Reading a minibinder's interface with halocyanin

The target is halocyanin, a blue copper protein from Halobacteria; the sequence used may be just one domain of it.

Target sequence: MKDISRRRFVLGTGATVAAATLAGCNGNGNGNGNGNGNGEPDTPEGRADQFLTDNDALMYDGDITDETGQDEVVVVTGAGNNGFAFDPAAIRVDVGTTVTWEWTGDGGAHNVVSEPESDFEFESDRVDEEGFTFEQTFDDEGVALYVCTPHRAQGMYGAVIVE

The 79-residue starting binder: QKEESKKKLLKKMKKLDKLMKKLEKIFKKLKKKLKGKGKQFNRTKKYFEKLKKKPEPTEEDEEIYDEMYYFLQYLLKQN

Predicted complex (target, then binder):
């Protein structure tokens, strides 16, 4: 079996990860959010905020960076003082936008891996090389919720709202 | 087949136990040096305590422990 995933540099091609199903995205909070004053976790903004807040995402201050109107958006992978952040941690983009994660080479090896609660499914290679890129073109509305798996403890999480 | 799987698991558990003991020592040392500062240090420690409770660590969990060690060594050098 191989761990060697092939890097793909094709910007704007049909390399879309639209395989995420929305069957399970629903408006029921469950019992744990009751009565403690939280906003609705089912909205795209609420889902992103809850996810990033619960995981103490680095470089997330509660603001979602508006990148609508852009064809391509770059997320710095390995940002922050120790290289353990995605910058911006939270973005909003239009349907059809290509998001490119670009590695700084700081903080050791990183990957970009969707979490199960994400509406989209994607997984990059785990790489420590400066200048490495990983791209996703988001062709459907939804929320991408992702992590760098080796750096869960340091708070290396991000979100993309696609609208 | 079965015996080799048990032997491999035992070796892995011993390695992880050694790493966790090293982490505990470094966490104590850094707590003293940082004097309660360091949001990222504090989060990493909380995560470590949560992860320790897991009865059977996955390969991902082992990578997380390895990166905790790397991060803490970095902090020791800076302080």
């Amino acid at each position: 079996m191989k761990d060697i995933s092939r890097r793909r540099f094709v910007l704007g091609t049909g390399a879309t990860v639209a395989a995420a199903t929305l069957a399970g995205c629903n408006g029921n909070g469950n019992g744990n959010g009751n009565g403690n004053g939280n906003g609705e976790p089912d909205t795209p903004e609420g889902r992103a905020d809850q996810f990033l807040t619960d995981n103490d995402a680095l470089m997330y201050d509660g603001d979602i960076t508006d990148e609508t109107g852009q064809d391509e958006v770059v997320v710095v992978t390995g940002a922050g003082n120790n290289g353990f952040a995605f910058d911006p941690a939270a973005i909003r983009v239009d349907v059809g936008t290509t998001v490119t994660w670009e590695w700084t080479g700081d903080g050791g090896a990183h990957n970009v891996v969707s979490e199960p609660e994400s509406d989209f499914e994607f997984e990059s290679d785990r790489v420590d090389e400066e200048g490495f890129t990983f791209e996703q073109t988001f062709d459907d509305e939804g929320v991408a919720l992702y992590v760098c798996t080796p750096h869960r403890a340091q708070g290396m999480y991000g979100a993309v709202i696609v609208e | 087949q079965k015996e080799e799987s048990k032997k491999k698991l035992l070796k892995k558990m011993k390695k992880l136990d050694k790493l966790m003991k090293k982490l505990e020592k470094i966490f104590k040392k850094l707590k003293k040096k940082l004097k309660g500062k360091g949001k990222q240090f504090n989060r990493t420690k909380k995560y470590f305590e949560k992860l320790k409770k897991k009865p059977e660590p996955t390969e991902e969990d082992e990578e997380i422990y390895d990166e905790m060690y790397y991060f803490l060594q970095y902090l020791l050098k800076q302080n």

The starting site centers on target residues T149 to G155, flanked by N55, D56, L58, N82 and F84, and the binder meets it with its second and third helices. All structures and outcomes here are model predictions, not experimental measurements. Each mutant is compared with the parent, the best design so far.

Q: Does E to G at position 67 affect how the binder binds the target?

A: It seems to: predicted binding improves. In helix 3, E67 lay against target P150 and H151 and hydrogen-bonded to H151. Glycine only grazes them, while binder E63 gains contacts with target T149 and P150. Removing the side chain may let the helix settle more comfortably. This mutant becomes the parent.

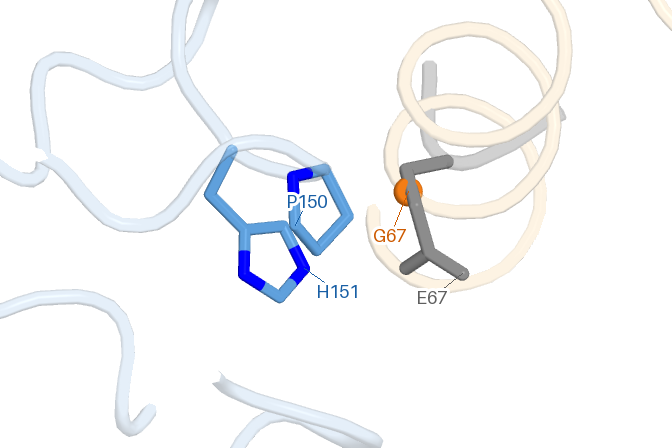
E to G at position 67 beside target P150 and H151, with the old side chain gray, the new one orange and target residues blue. Here and below, any dashes link polar atoms that lie close in one sampled model; the description keeps to bonds found in a majority of the models.

Q: Do M to I at position 20 and P to F at position 57 impair binding?

A: No; predicted binding is left intact. Position 20, in helix 1, has no lasting target contact either way. Loop residue P57 had none, and phenylalanine merely brushes target R8. The pose shifts, with binder L9 reaching target F9 and binder T44 losing its packing against target A153. The parent stays.

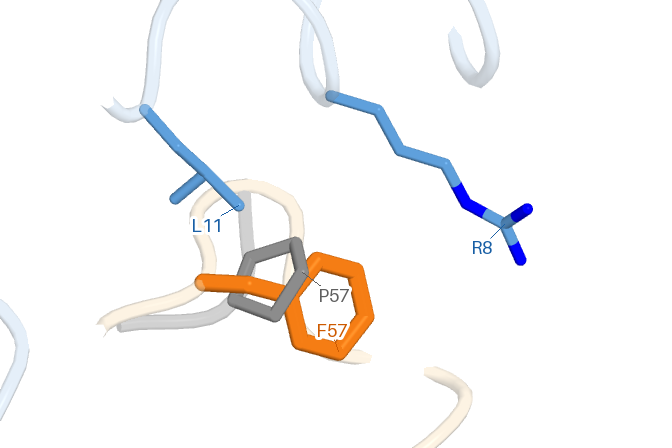
P to F at position 57, with target R8 and L11.

Q: Suppose P to F at position 57 comes with Y to E at position 70. What happens to binding?

A: Predicted binding increases. In a shifted pose, F57 lies against target R7 and F9 and makes backbone hydrogen bonds with R8 and V10, a pairing that proline, lacking an amide hydrogen, is less suited to. In helix 3, Y70 rested on target F84, G107 and G108; glutamate instead hydrogen-bonds to H151 and the A109 backbone. Binder K12 and M13 also reach target F9. Neither substitution is tested alone, so they share the credit, and both enter the parent.

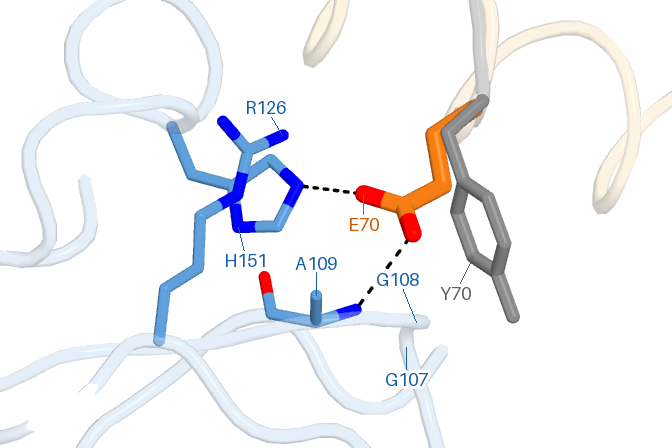
Y to E at position 70, with target G107, G108, A109, R126 and H151.

Q: With K to Q at position 12, would the complex be more or less stable?

A: Less stable, by prediction. K12 in helix 1 leaned on target F9, and glutamine loses that contact. The pose shifts, and binder contacts with target I4, R7 and V10 go too. Lysine's long chain probably helps hold this N-terminal segment, so the parent keeps it.

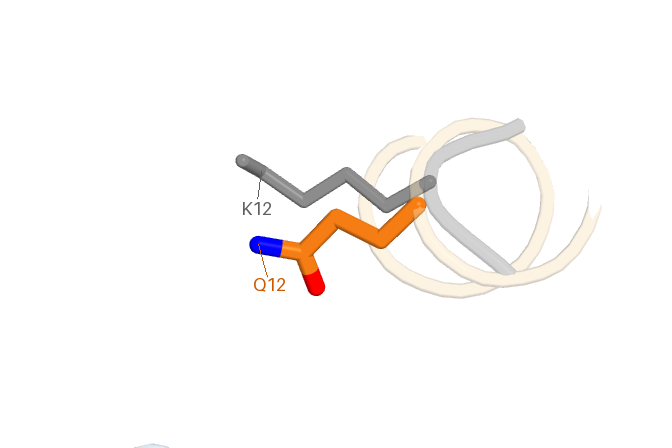
K to Q at position 12, with no target residue near enough to draw.

Q: Up, down or flat: binding after D to E at position 17 and E to A at position 70?

A: Down, in the model. Position 17, in helix 1, loses its contact with target I4. Alanine at 70 cannot make glutamate's hydrogen bonds to target A109 and H151, and only skims F84 and G107. Those bonds are a plausible cause, though either substitution could contribute. Neither is kept.

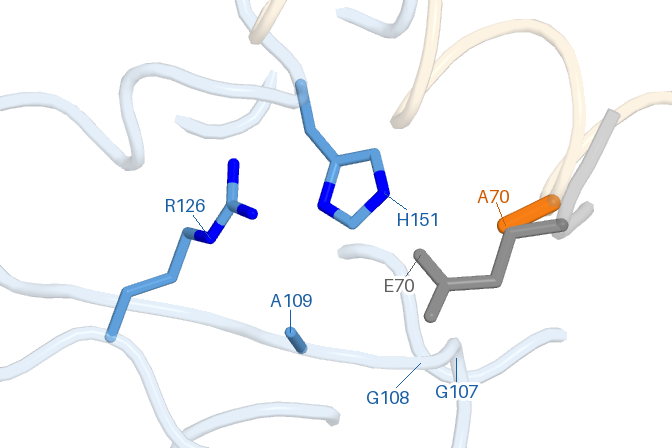
E to A at position 70, with target G107, G108, A109, R126 and H151.

Q: Is L to I at position 75 a downgrade from the parent?

A: No, it is predicted to be a lateral move. Both isomers sit in helix 3 and hardly reach target N82, so their shape probably matters little. The parent stands.

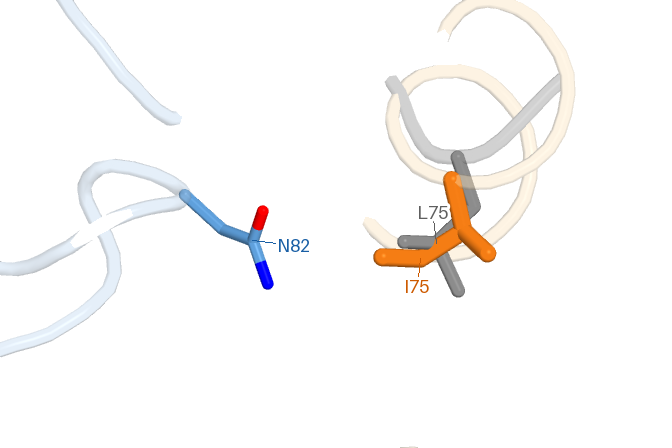
L to I at position 75, near target N82.

Q: Does F to L at position 57 affect binding?

A: Not appreciably, in the prediction. Leucine gives up the contact with target F9 but retains R7 and the backbone bonds to R8 and V10. This suggests the loop's backbone matters more than the ring. The parent keeps F57.

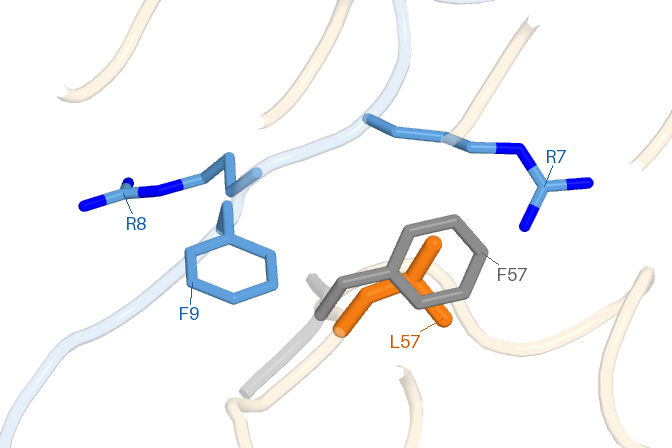
F to L at position 57, with target R7, R8 and F9.

Q: Does K to Q at position 52 impair binding?

A: No; modelled binding holds. This helix 2 position retains its backbone hydrogen bond to target R7, which evidently needs no positive charge on the side chain. The parent is unchanged.

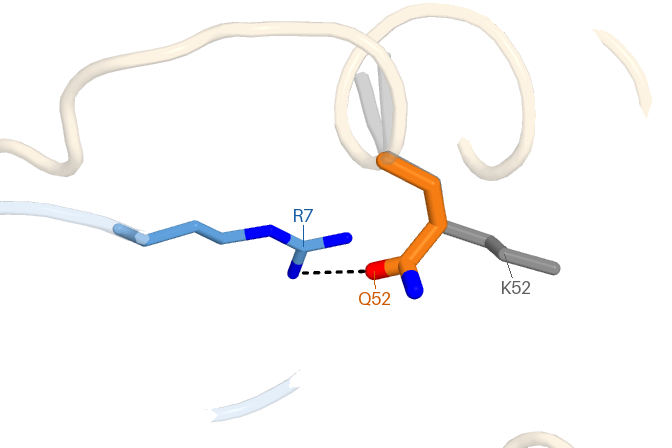
K to Q at position 52, near target R7.

Q: What happens to binding with I to E at position 64 and F to L at position 71?

A: Predicted binding falls sharply, and the binder adopts a different pose. In helix 3, I64 rested against target R152, whereas glutamate only grazes P150, A153 and Q154. Leucine at 71 keeps target Q154 but loses F84. Weakening two hydrophobic contacts together probably unseats the helix, though their shares cannot be separated. Both substitutions are dropped.

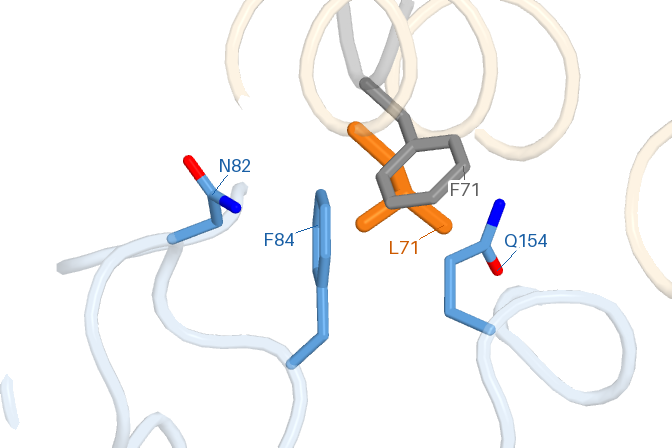
F to L at position 71, with target N82, F84 and Q154.

Q: Would K to T at position 54 with E to H at position 70 make the complex more or less stable?

A: Less stable, the model predicts. Loop position 54 makes only glancing contacts either way. Histidine at 70 touches and hydrogen-bonds to target G107, abandoning A109 and H151. As with alanine, losing glutamate's bonds accompanies a decline, but again a second substitution clouds the cause. The parent stays.

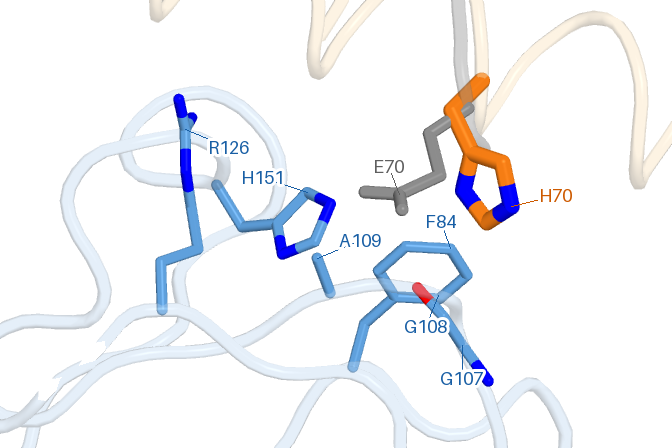
E to H at position 70, with target F84, G107, G108, A109, R126 and H151.

Q: Up, down or flat: binding after E to M at position 63?

A: Up, by prediction. In helix 3, E63 formed a salt bridge with target R126 and a hydrogen bond with T149. Methionine instead nestles against R126, T149 and P150, while binder D66 takes over the salt bridge. A flexible nonpolar chain may cover this patch at less cost than a partly buried charge. This mutant becomes the parent.

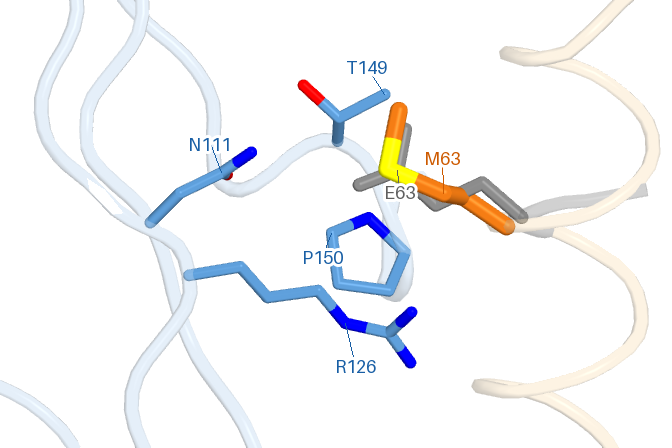
E to M at position 63, with target N111, R126, T149 and P150.

Q: Is a mutant with L to F at position 9 and P to S at position 55 a downgrade?

A: No, predicted binding is about level. In helix 1, position 9 trades target L11 for R8 while still touching target F9. Serine at loop position 55 preserves proline's backbone bond to target R8. Neither is carried forward.

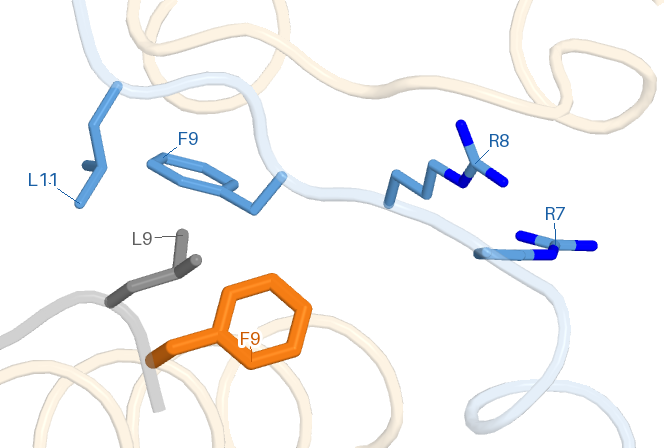
L to F at binder position 9, with target R7, R8, F9 and L11.

Q: Does R to T at position 43 affect binding?

A: It seems to: predicted binding weakens. From helix 2, R43 makes a salt bridge with target D56 and hydrogen bonds to the backbones of N55, R152 and A153. Short, uncharged threonine makes none of these, which likely explains the loss. R43 stays.

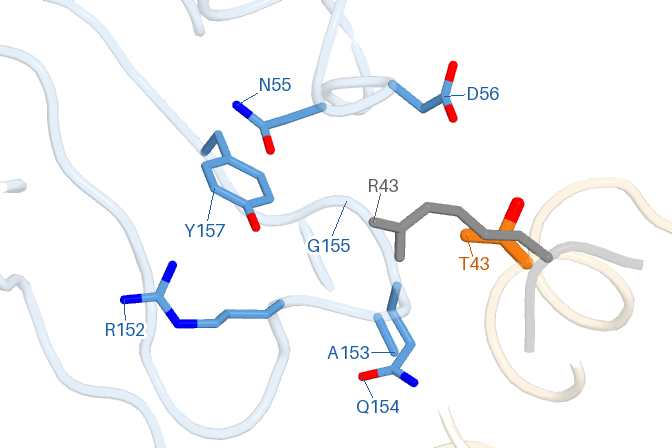
R to T at position 43, with target N55, D56, R152 and A153 among the residues drawn.

Q: Do T to Q at position 44 and I to Y at position 64 impair binding?

A: Yes, severely in the prediction, which yields no reliable pose. In the parent, T44 of helix 2 hydrogen-bonds to target Q154 and the A153 backbone, and I64 lies against R152. The larger replacements may crowd this patch, but there are no trustworthy new contacts to check. Both are discarded.

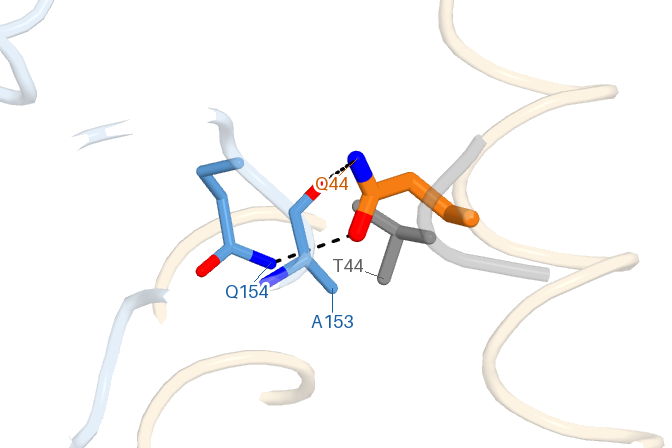
T to Q at position 44, with target A153 and Q154.

Q: What happens to binding with E to F at position 4?

A: Predicted binding stays put. Neither side chain at this early helix 1 position holds a steady target contact. The parent remains.

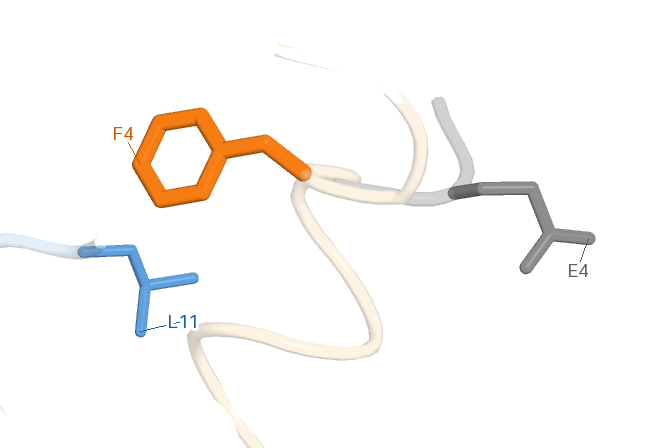
E to F at position 4, with target L11.

Q: With K to V at position 52, would the complex be more or less stable?

A: Less stable, as modelled. The pose shifts and the backbone bond to target R7 disappears. Since glutamine is tolerated, lost charge is an unlikely cause; valine, branched near the backbone, may distort this end of helix 2. K52 stays.

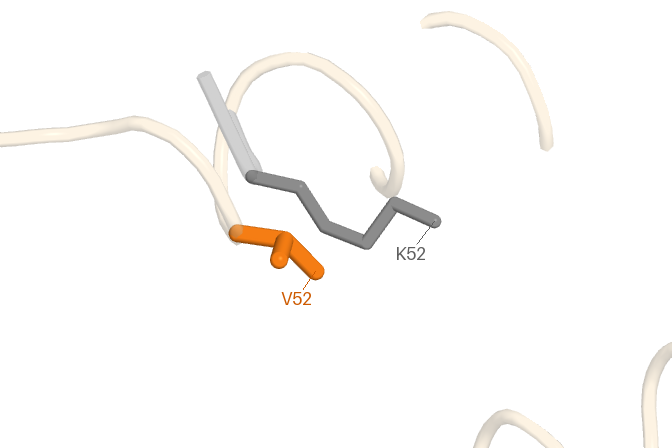
K to V at position 52, with no target residue near enough to draw.

Q: Up, down or flat: binding after G to H at position 67?

A: Far down, in the model. Histidine presses against target P150 and H151, much as the original glutamate did, and binder T44, D66 and E70 each lose a contact. Both side chains fare worse than glycine, suggesting there is little room here. G67 stays.

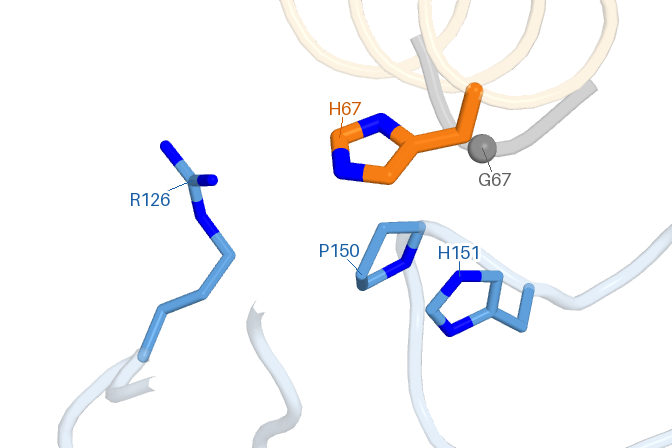
G to H at position 67, with target R126, P150 and H151.

The best design overall combines E to G at position 67, P to F at position 57, Y to E at position 70 and E to M at position 63. Its interface is confidently modelled, and it is predicted to bind far better than the start.

Final sequence: QKEESKKKLLKKMKKLDKLMKKLEKIFKKLKKKLKGKGKQFNRTKKYFEKLKKKPEFTEEDEMIYDGMYEFLQYLLKQN

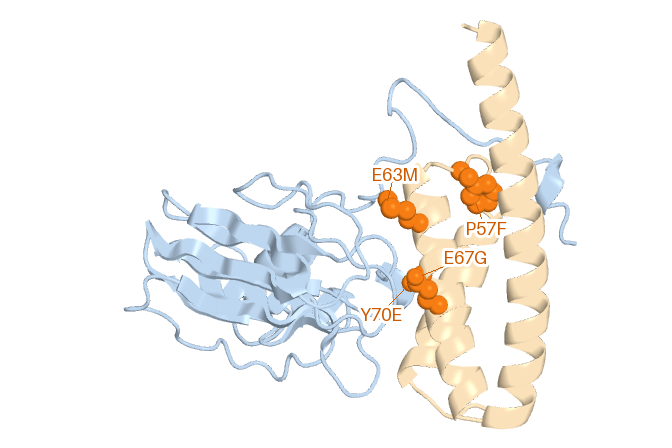
The final complex, target pale blue and binder pale orange, with side chains that differ from the start as orange spheres.

Around target T149 to Q154, the predictions favor arginine at binder position 43, nonpolar methionine at 63 and glycine at 67. They also support glutamate at 70 for target A109 and H151, compact threonine at 44, and hydrophobic I64 and F71, although these were only changed in pairs. Along target R7 to V10, they favor lysine at binder position 12 and backbone hydrogen bonds from 52, 55 and 57, where some side-chain variety is tolerated. They argue against bulk at 67, a short side chain at 43, valine at 52, and changing 64 together with 44 or 71.